The site on the ribonuclease P protein component from Actinomycetota posed a problem of mixed chemistry. Leucine, proline and phenylalanine side chains lay among charged and polar groups, spread over helices, loops and a strand, so a binder had to cover nonpolar surface while leaving the polar groups with partners or with water. All structures and binding outcomes described here were computed predictions, and none was measured.

The target sequence was: MLAAPSRLRQSADFQQTVRQGVRAGRPHLVVHLLFRQVEEPARIGFTVGAQVGGSVTRHRVTRQLRALSQPLLRTLPAGTNVVVRALPNAATVGFQTLAAELPEALSSALRKAQR

The starting binder, a 124-residue nanobody, was: EVQLVESGGGLVQPGGSLRLSCAASGFTIKDFPSIGWVRRAPGKGEELVARLWVVLGFTSYADSVKGRFTISADISKNTAYLQMNSLRVEDTAVYYCAKSDRSPTLRSLPFDYWGQGTLVTVSS

Predicted starting complex, target first:
């Protein structure tokens, strides 16, 4: 589980990241990424909507994404806010598919954010 | 325990090229957030030249070197590199390899570990 300082929750920062950040998509997830230019640890939040499935399914997908994100947090620049959004079909694939897609989406978003 | 050893410095003419190496020991470069190159010219402070986030392959450069310098790493050799092309007299400096235990911002300078430096002199 991500520590509380590393989680990006439903807040102004969450909405700012979605609206103002860059976007990078993969078949089963989308990453929104924003540099804040502050000396704070990177933070990551998750959106798993009802289109993914029922409550049990949404909690499972969220837990999978959190587990995949924890080792990647240290690899992000400080002050980076990230929102990972599960696409409707995210529950239909295995953990290994999400494990491959998340670093690829993050790398693409980082390059886009540099311009 | 942690060591960073720079090499590849020397005397070069303007317009020339050099490749600096940073051999790391006591840690694996992919296990840390970033590794970078900092330079100090005579009578001047420290300037972050380039930084690489090794796992995601993300790089950042000082405006003064963009398009001329390239940071890279070879994980199998546990070594980072700085390729310096189109060198200018103002690139003359001692170049330090450095790494952070904490994830830095794109432009923050503080590093937790530093090498001893390698001198680059660009002169006719």

Residues are numbered sequentially along each chain, not by an antibody scheme, and belong to the binder unless assigned to the target. In the starting CDR2 loop, Trp53, Val55, Leu56 and Phe58 together covered target Thr75, Pro77, Pro103, Leu110 and Gln114. CDR3 residues 103 to 106 met target Phe35, Glu39 and Leu76 to Ala78, while Asp31 in CDR1 made a backbone hydrogen bond to target Arg74.

Trial 1 combined Thr105Ser, Leu106Ile and Arg107Gly. Thr105 had rested against target Glu39 and Ala78, and Leu106 against target Phe35 and Pro77, while Arg107 had no lasting contact. Carrying these substitutions, the binder was improved in predicted binding and became the parent, the best design so far and the basis for further substitutions. Ser105 now hydrogen-bonded to target Glu39 through backbone and side chain, Ile106 kept the same partners, and Gly107 stayed free. The new bonds may explain the gain, although no substitution was isolated.

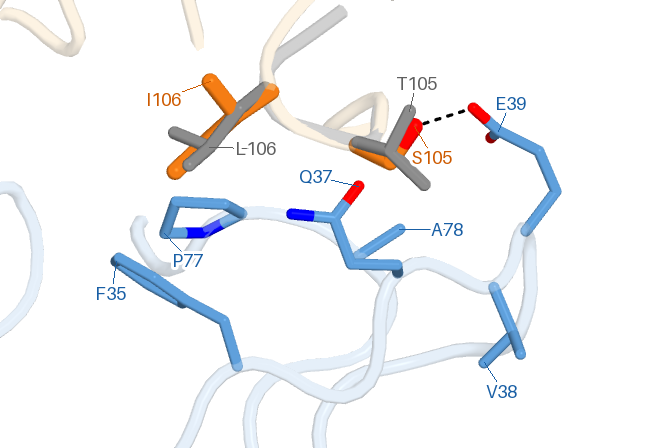
Thr105Ser and Leu106Ile are shown near target Phe35, Glu39, Pro77 and Ala78, with old side chains gray, new ones orange and target residues blue. Only one of the repeated predictions is pictured each time, with dashes for its possible hydrogen bonds; the text goes by what most predictions agree on, which may be fewer bonds.

Trial 2 introduced Ser103Gly, where the serine had hydrogen-bonded to the backbone of target Leu76. The variant was predicted to stick far worse than the parent, and no reliable binding arrangement emerged. Glycine lacks the hydroxyl and adds flexibility, either of which could have unsettled CDR3.

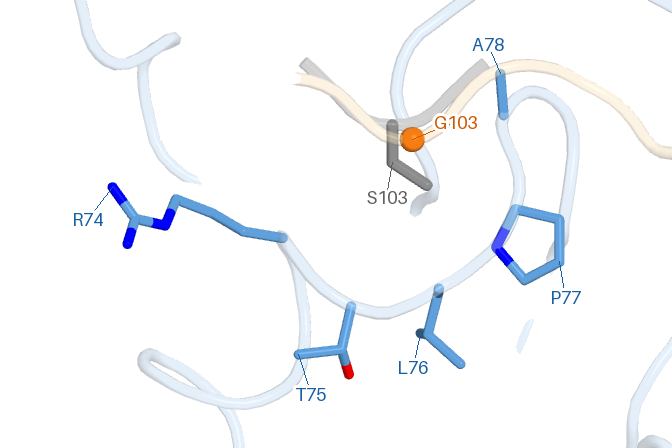
Ser103Gly is shown beside target Arg74 to Ala78.

Trial 3 made Leu56Phe, Asp101Lys and Ile106Val. In the parent, Leu56 sat among target Leu76, Pro103, Leu106 and Leu110, Asp101 grazed target Arg74, and Ile106 met target Phe35 and Pro77. Predicted binding went down sharply, and the binder could not be placed with confidence. Crowding at position 56 or a positive charge near the target arginine may have contributed.

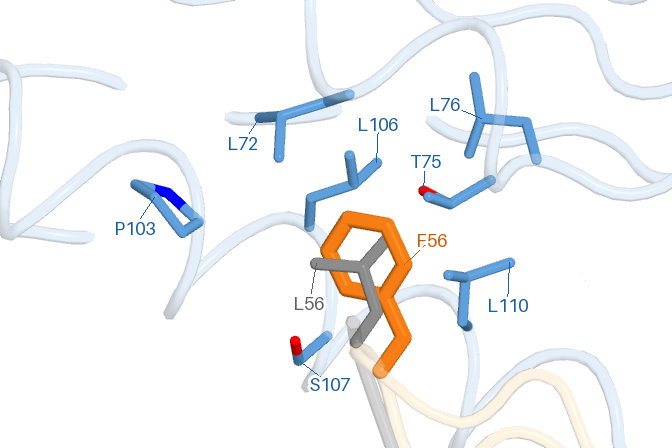
Leu56Phe is shown among target Leu76, Pro103, Leu106 and Leu110.

Trial 4 combined Phe58Leu, Ser103Lys and Ile106Val. Phe58 had covered target Phe35, Pro77, Leu110 and Gln114, sharing the first two with Ile106, while Ser103 bonded to target Leu76. With these changes, the binder was greatly impaired in predicted binding and had no dependable pose. Smaller nonpolar side chains and the missing hydroxyl were both plausible causes.

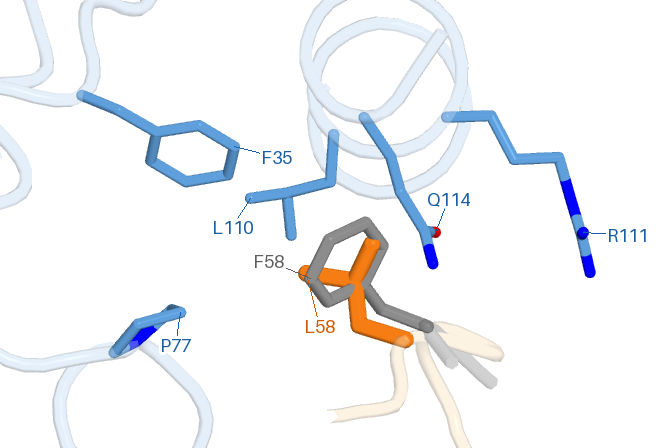
Phe58Leu is shown with target Phe35, Pro77, Leu110 and Gln114.

Trial 5 tested Phe32Ile, at a CDR1 residue with no persistent target contact. The binder bearing it was predicted to stick better than the parent, and the substitution was carried forward. Ile32 only brushed target Arg74, too little to explain the gain.

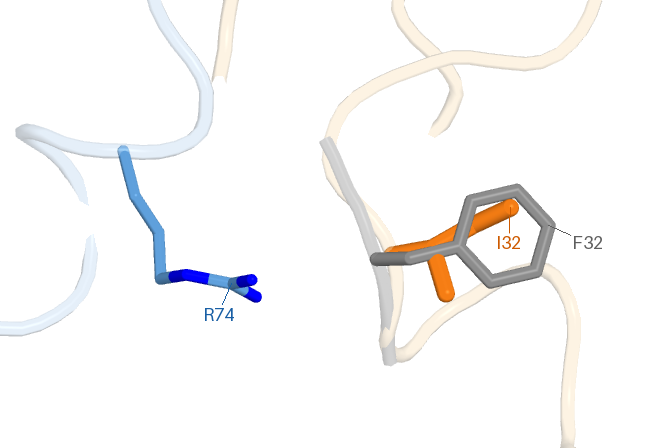
Phe32Ile is shown near target Arg74.

Trial 6 made Trp53Phe, where the tryptophan had lain against target Pro77. Predicted binding went down. Phe53 contacted target Leu76 and Pro77, but Phe58 lost target Phe35, suggesting that the larger indole ring helped to seat neighbouring parts of CDR2.

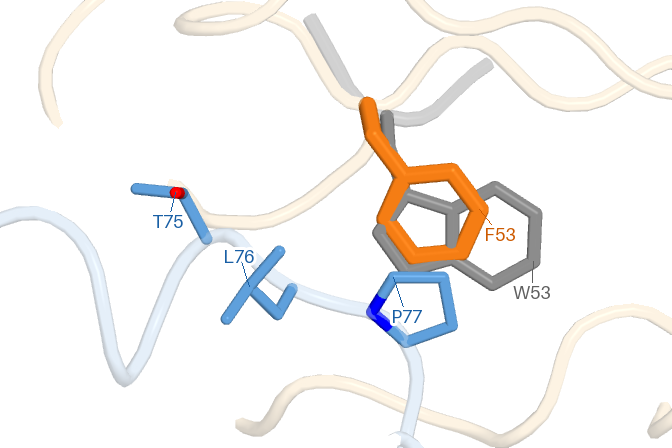
Trp53Phe is shown beside target Thr75, Leu76 and Pro77.

Trial 7 introduced Pro104Leu, where the proline had shared a backbone-to-backbone hydrogen bond with target Ala78. Carrying leucine, the binder was severely impaired in modelled binding, and its placement was uncertain. The proline ring probably held the backbone in a shape suited to that bond.

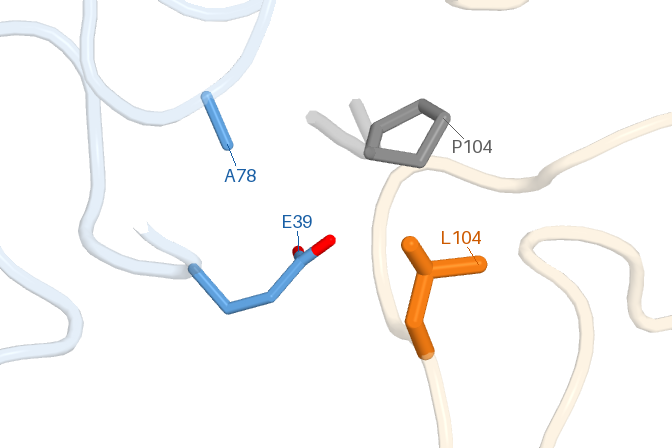
Pro104Leu is overlaid on the parent's pose near target Glu39 and Ala78.

Trial 8 combined Pro33Val, Leu56Phe and Ile106Pro. Pro33 had skimmed target Arg74, Leu56 had occupied the target's leucine-rich patch, and Ile106 had touched target Phe35 and Pro77. The variant was predicted to stick far worse than the parent, with no convincing pose. Extra bulk at position 56 or a backbone constraint at position 106 could have been responsible.

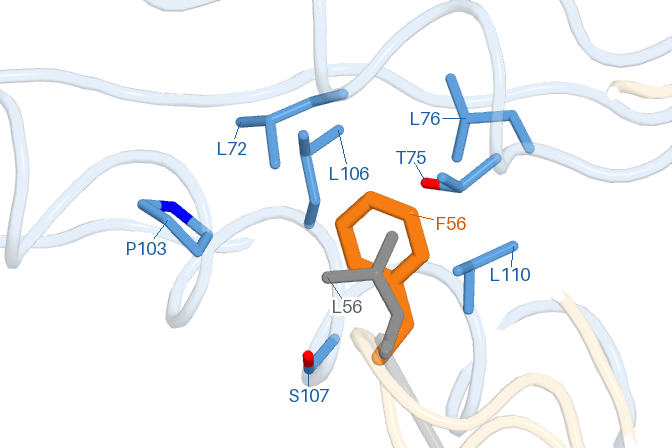
Leu56Phe is shown with target Leu76, Pro103, Leu106 and Leu110.

Trial 9 made Ile32Val, Pro33Asp and Val55Ala. Ile32 and Pro33 had lightly touched target Arg74, and Val55 had leaned on target Thr75. Computed binding fell steeply, and no clear complex formed. An acid near the target arginine might have seemed attractive, but any benefit was apparently outweighed, perhaps by reduced packing or an altered CDR1 shape.

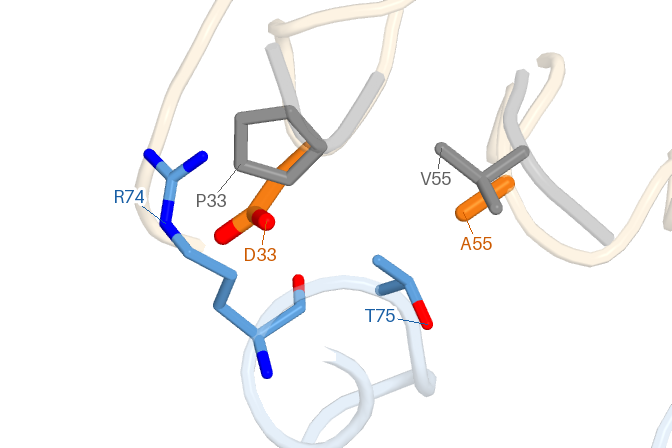
Pro33Asp and Val55Ala are overlaid on the parent's pose beside target Arg74 and Thr75.

Trial 10 combined Val55Asn, Ser103Asn and Pro104Tyr. Val55 had contacted target Thr75, and the other two had bonded to the target backbone at Leu76 and Ala78. So altered, the binder was greatly impaired in predicted binding and lacked a reliable pose. This agreed with the single substitutions at positions 103 and 104, leaving the effect of Asn55 unknown.

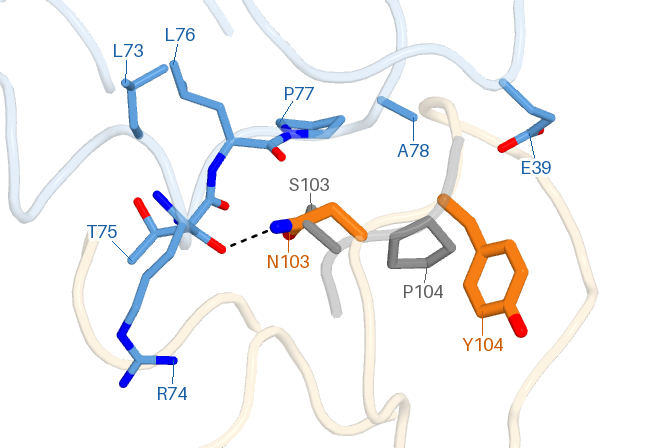
Ser103Asn and Pro104Tyr are shown with target Glu39 and Leu73 to Ala78.

Trial 11 introduced Asp31Trp, Trp53Asp and Ser103Leu. The old residues had respectively bonded to target Arg74, covered target Pro77 and bonded to target Leu76. This binder was expected to stick far worse than the parent and could not be positioned reliably. Aspartate is a poor partner for a proline ring, and leucine offers no side-chain hydrogen bond, so both may have hurt.

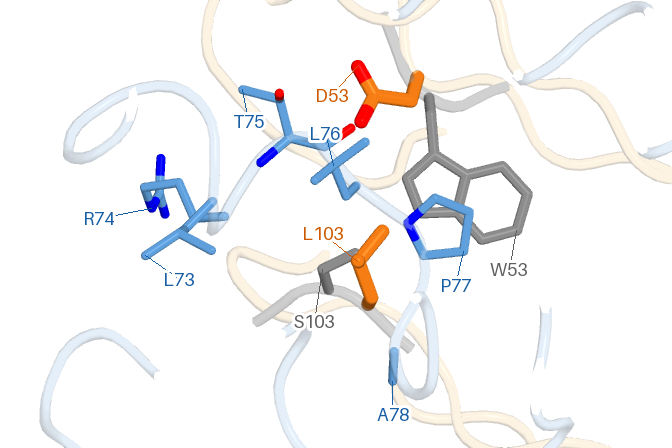
Ser103Leu and Trp53Asp are overlaid on the parent's pose along target Leu73 to Ala78.

Trial 12 tested Thr28Leu, at a CDR1 position with no regular target contact. Predicted binding stayed about the same, and the parent was retained. Leu28 also remained clear of the target, and although Ser105 no longer rested on target Ala78, that loss seemed to matter little.

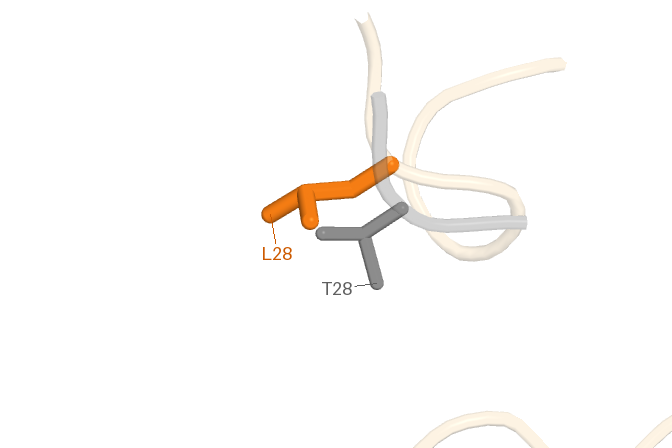
Thr28Leu is shown with no target residue close enough to draw.

Trial 13 made Leu56Phe alone. Leu56 had nestled among target Leu76, Pro103, Leu106 and Leu110, with a backbone hydrogen bond to target Ser107. Carrying phenylalanine, the binder was greatly impaired in predicted binding. Phe56 kept that bond and newly pressed against target Leu72, Thr75 and Ser107, but lost target Pro103, while Ser103 gained packing and a hydrogen bond with target Thr75. The ring apparently shifted the interface, touching more of the target but fitting less well. This substitution could by itself have accounted for trials 3 and 8.

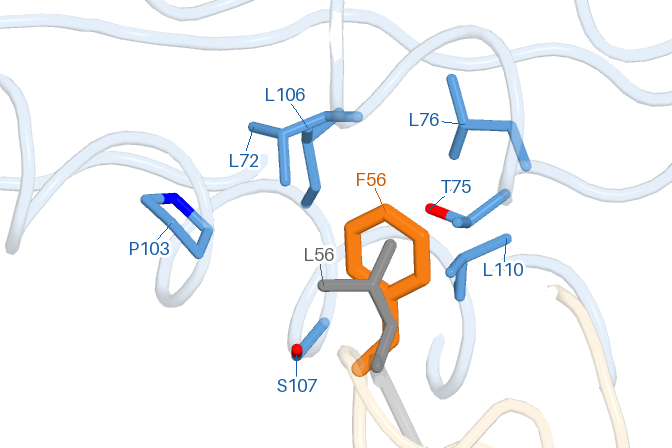
Leu56Phe is shown among target Leu72, Thr75, Leu76, Pro103, Leu106, Ser107 and Leu110.

Trial 14 combined Pro33Lys, Phe58Met and Ile106Tyr. Pro33 had grazed target Arg74, while Phe58 and Ile106 had both met target Phe35 and Pro77. The variant was predicted to stick far worse than the parent, and its pose was unresolved. Reshaping both nonpolar side chains may have spoiled their joint fit, and lysine may have repelled the target arginine.

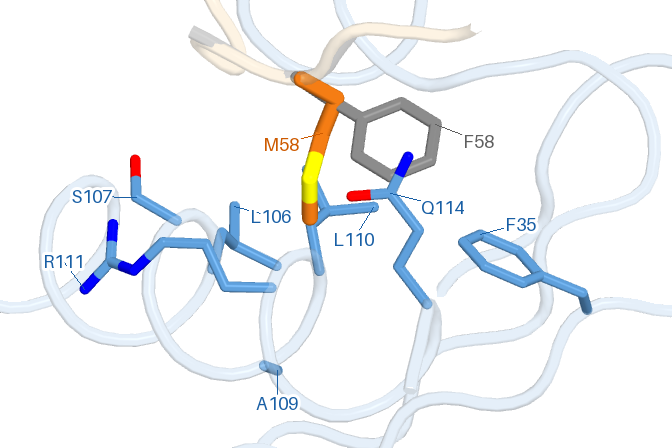
Phe58Met is overlaid on the parent's pose near target Phe35, Leu110 and Gln114.

Trial 15 made Pro33Glu, Leu56Trp and Pro104Trp, replacing a marginal contact with target Arg74, the occupant of the leucine-rich patch and the backbone partner of target Ala78. Modelled binding dropped sharply, leaving no trustworthy pose. As in trials 7 and 13, loss of Pro104 and added bulk at position 56 were likely causes.

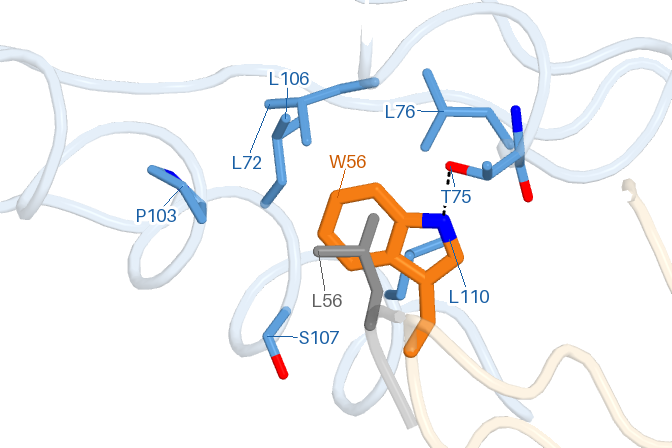
Leu56Trp is shown among target Leu76, Pro103, Leu106 and Leu110.

Trial 16 combined Phe58Asp, Ser105Asn and Ile106Thr. Phe58 and Ile106 had covered target Phe35 and Pro77, and Ser105 had bonded to target Glu39. With these substitutions, the binder was severely impaired in predicted binding and found no well-defined position. Placing charged and polar groups against nonpolar surface probably carried a large desolvation cost.

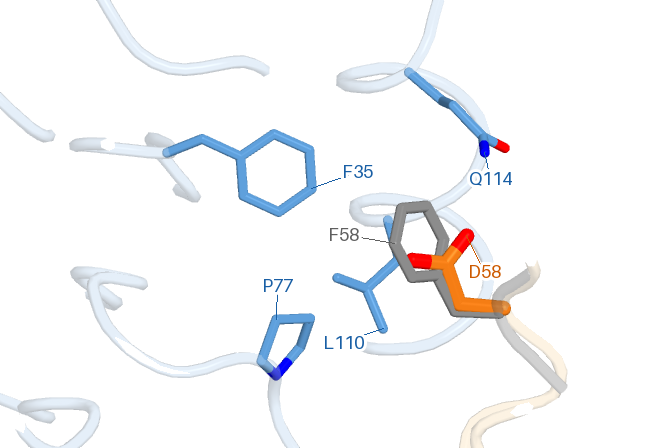
Phe58Asp is overlaid on the parent's pose with target Phe35, Pro77, Leu110 and Gln114.

Trial 17 introduced Thr28Leu, Pro33Val and Pro110Tyr. Pro33 had just reached target Arg74, whereas Thr28 and the CDR3 residue Pro110 had no stable contact. The binder bearing all three was predicted to stick better than the parent and replaced it. Val33 still only brushed target Arg74 and the others stayed free, so contacts did not explain the gain. Since Thr28Leu alone had been neutral, an effect of Val33 or Tyr110 on loop shape was one possibility.

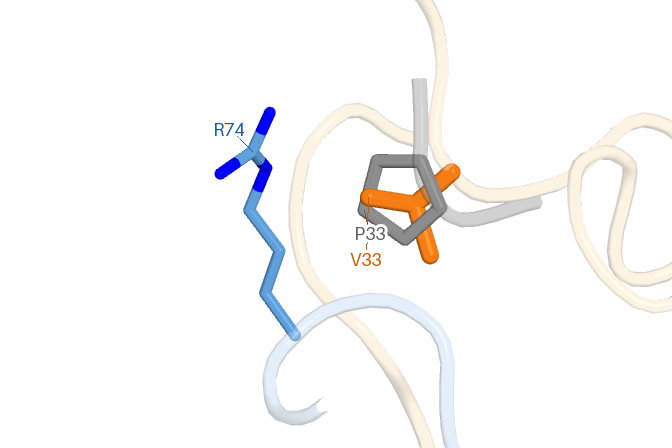
Pro33Val is shown near target Arg74.

Trial 18 made Trp53Ile, Phe58Tyr and Ser105Phe. Trp53 had covered target Pro77, Phe58 had spanned target Phe35, Pro77, Leu110 and Gln114, and Ser105 had bonded to target Glu39. Predicted binding went far down. Ile53 only skimmed target Thr75 and Leu110, and Phe105 touched target Glu39 without hydrogen bonding. Tyr58 left target Phe35 and Pro77 to lie along the target helix from Ser107 to Gln114, bonding to the latter. Leu56 lost target Leu110, and Thr59 lost its backbone bond to target Gln114. The binder seemed to have slipped, and new packing by Val33 and Val55 did not compensate.

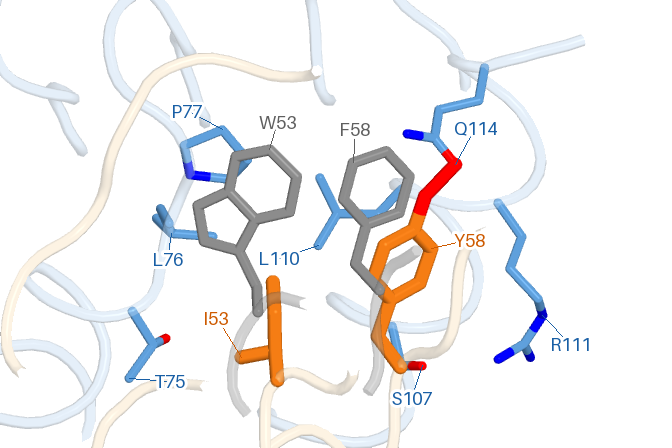
Phe58Tyr and Trp53Ile are shown with target Thr75, Pro77, Ser107, Leu110, Arg111 and Gln114.

Trial 19 combined Trp53Phe, Ile106Pro and Tyr110Leu. Trp53 had met target Pro77, Ile106 had met target Phe35 and Pro77, and Tyr110 had no lasting contact. Carrying these substitutions, the binder was greatly impaired in predicted binding. Phe53 and Pro106 both retained target Pro77, but Pro106 did not reach target Phe35, and Ser103 gained a bond to the backbone of target Arg74. Proline may have distorted CDR3, adding to the cost seen with Trp53Phe alone.

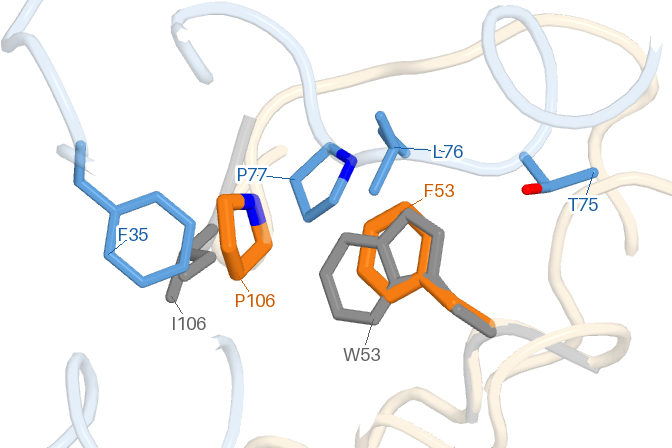
Trp53Phe and Ile106Pro are shown with target Phe35 and Thr75 to Pro77.

The best design came from trial 17 and carried Thr28Leu, Phe32Ile, Pro33Val, Thr105Ser, Leu106Ile, Arg107Gly and Pro110Tyr. Its interface was modelled with confidence, and it was predicted to bind far better than the starting nanobody.

Its sequence was: EVQLVESGGGLVQPGGSLRLSCAASGFLIKDIVSIGWVRRAPGKGEELVARLWVVLGFTSYADSVKGRFTISADISKNTAYLQMNSLRVEDTAVYYCAKSDRSPSIGSLYFDYWGQGTLVTVSS

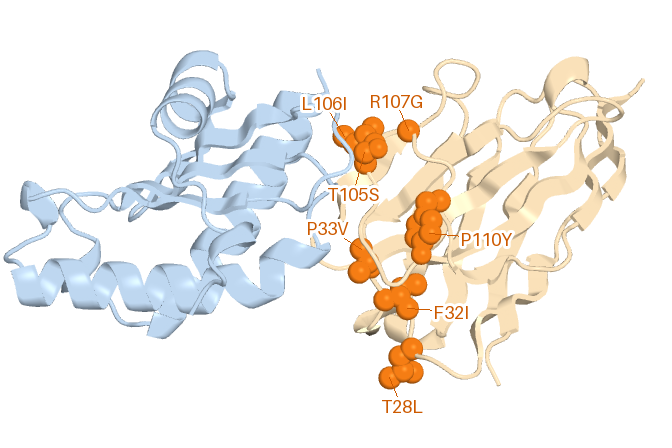
The final complex is shown with the target pale blue, the binder pale orange and side chains that differ from the start as orange spheres.

Overall, the predictions favored closely fitted nonpolar side chains beside hydrogen bonds to the target backbone. In CDR2, this meant tryptophan at 53 against target Pro77, leucine at 56 in the leucine-rich patch, and phenylalanine at 58 bridging target Phe35, Pro77 and Leu110, accompanied by Val55 and the backbone bond of Thr59. In CDR3, it meant serine at 103 and proline at 104 to engage target Leu76 and Ala78, a small hydroxyl side chain at 105 for target Glu39, and a branched aliphatic one at 106 for target Phe35 and Pro77. Single substitutions supported the preferences at 53, 56, 103 and 104, whereas those at 55, 58, 105 and 106 rested on combined changes. The predictions disfavored aromatic bulk at 56, a smaller ring at 53, replacement of Ser103 or Pro104, and combinations that put polar groups on the nonpolar contacts. Predicted gains came with conservative changes at 105 and 106 and substitutions at the margins of the interface, with the remaining core residues left intact.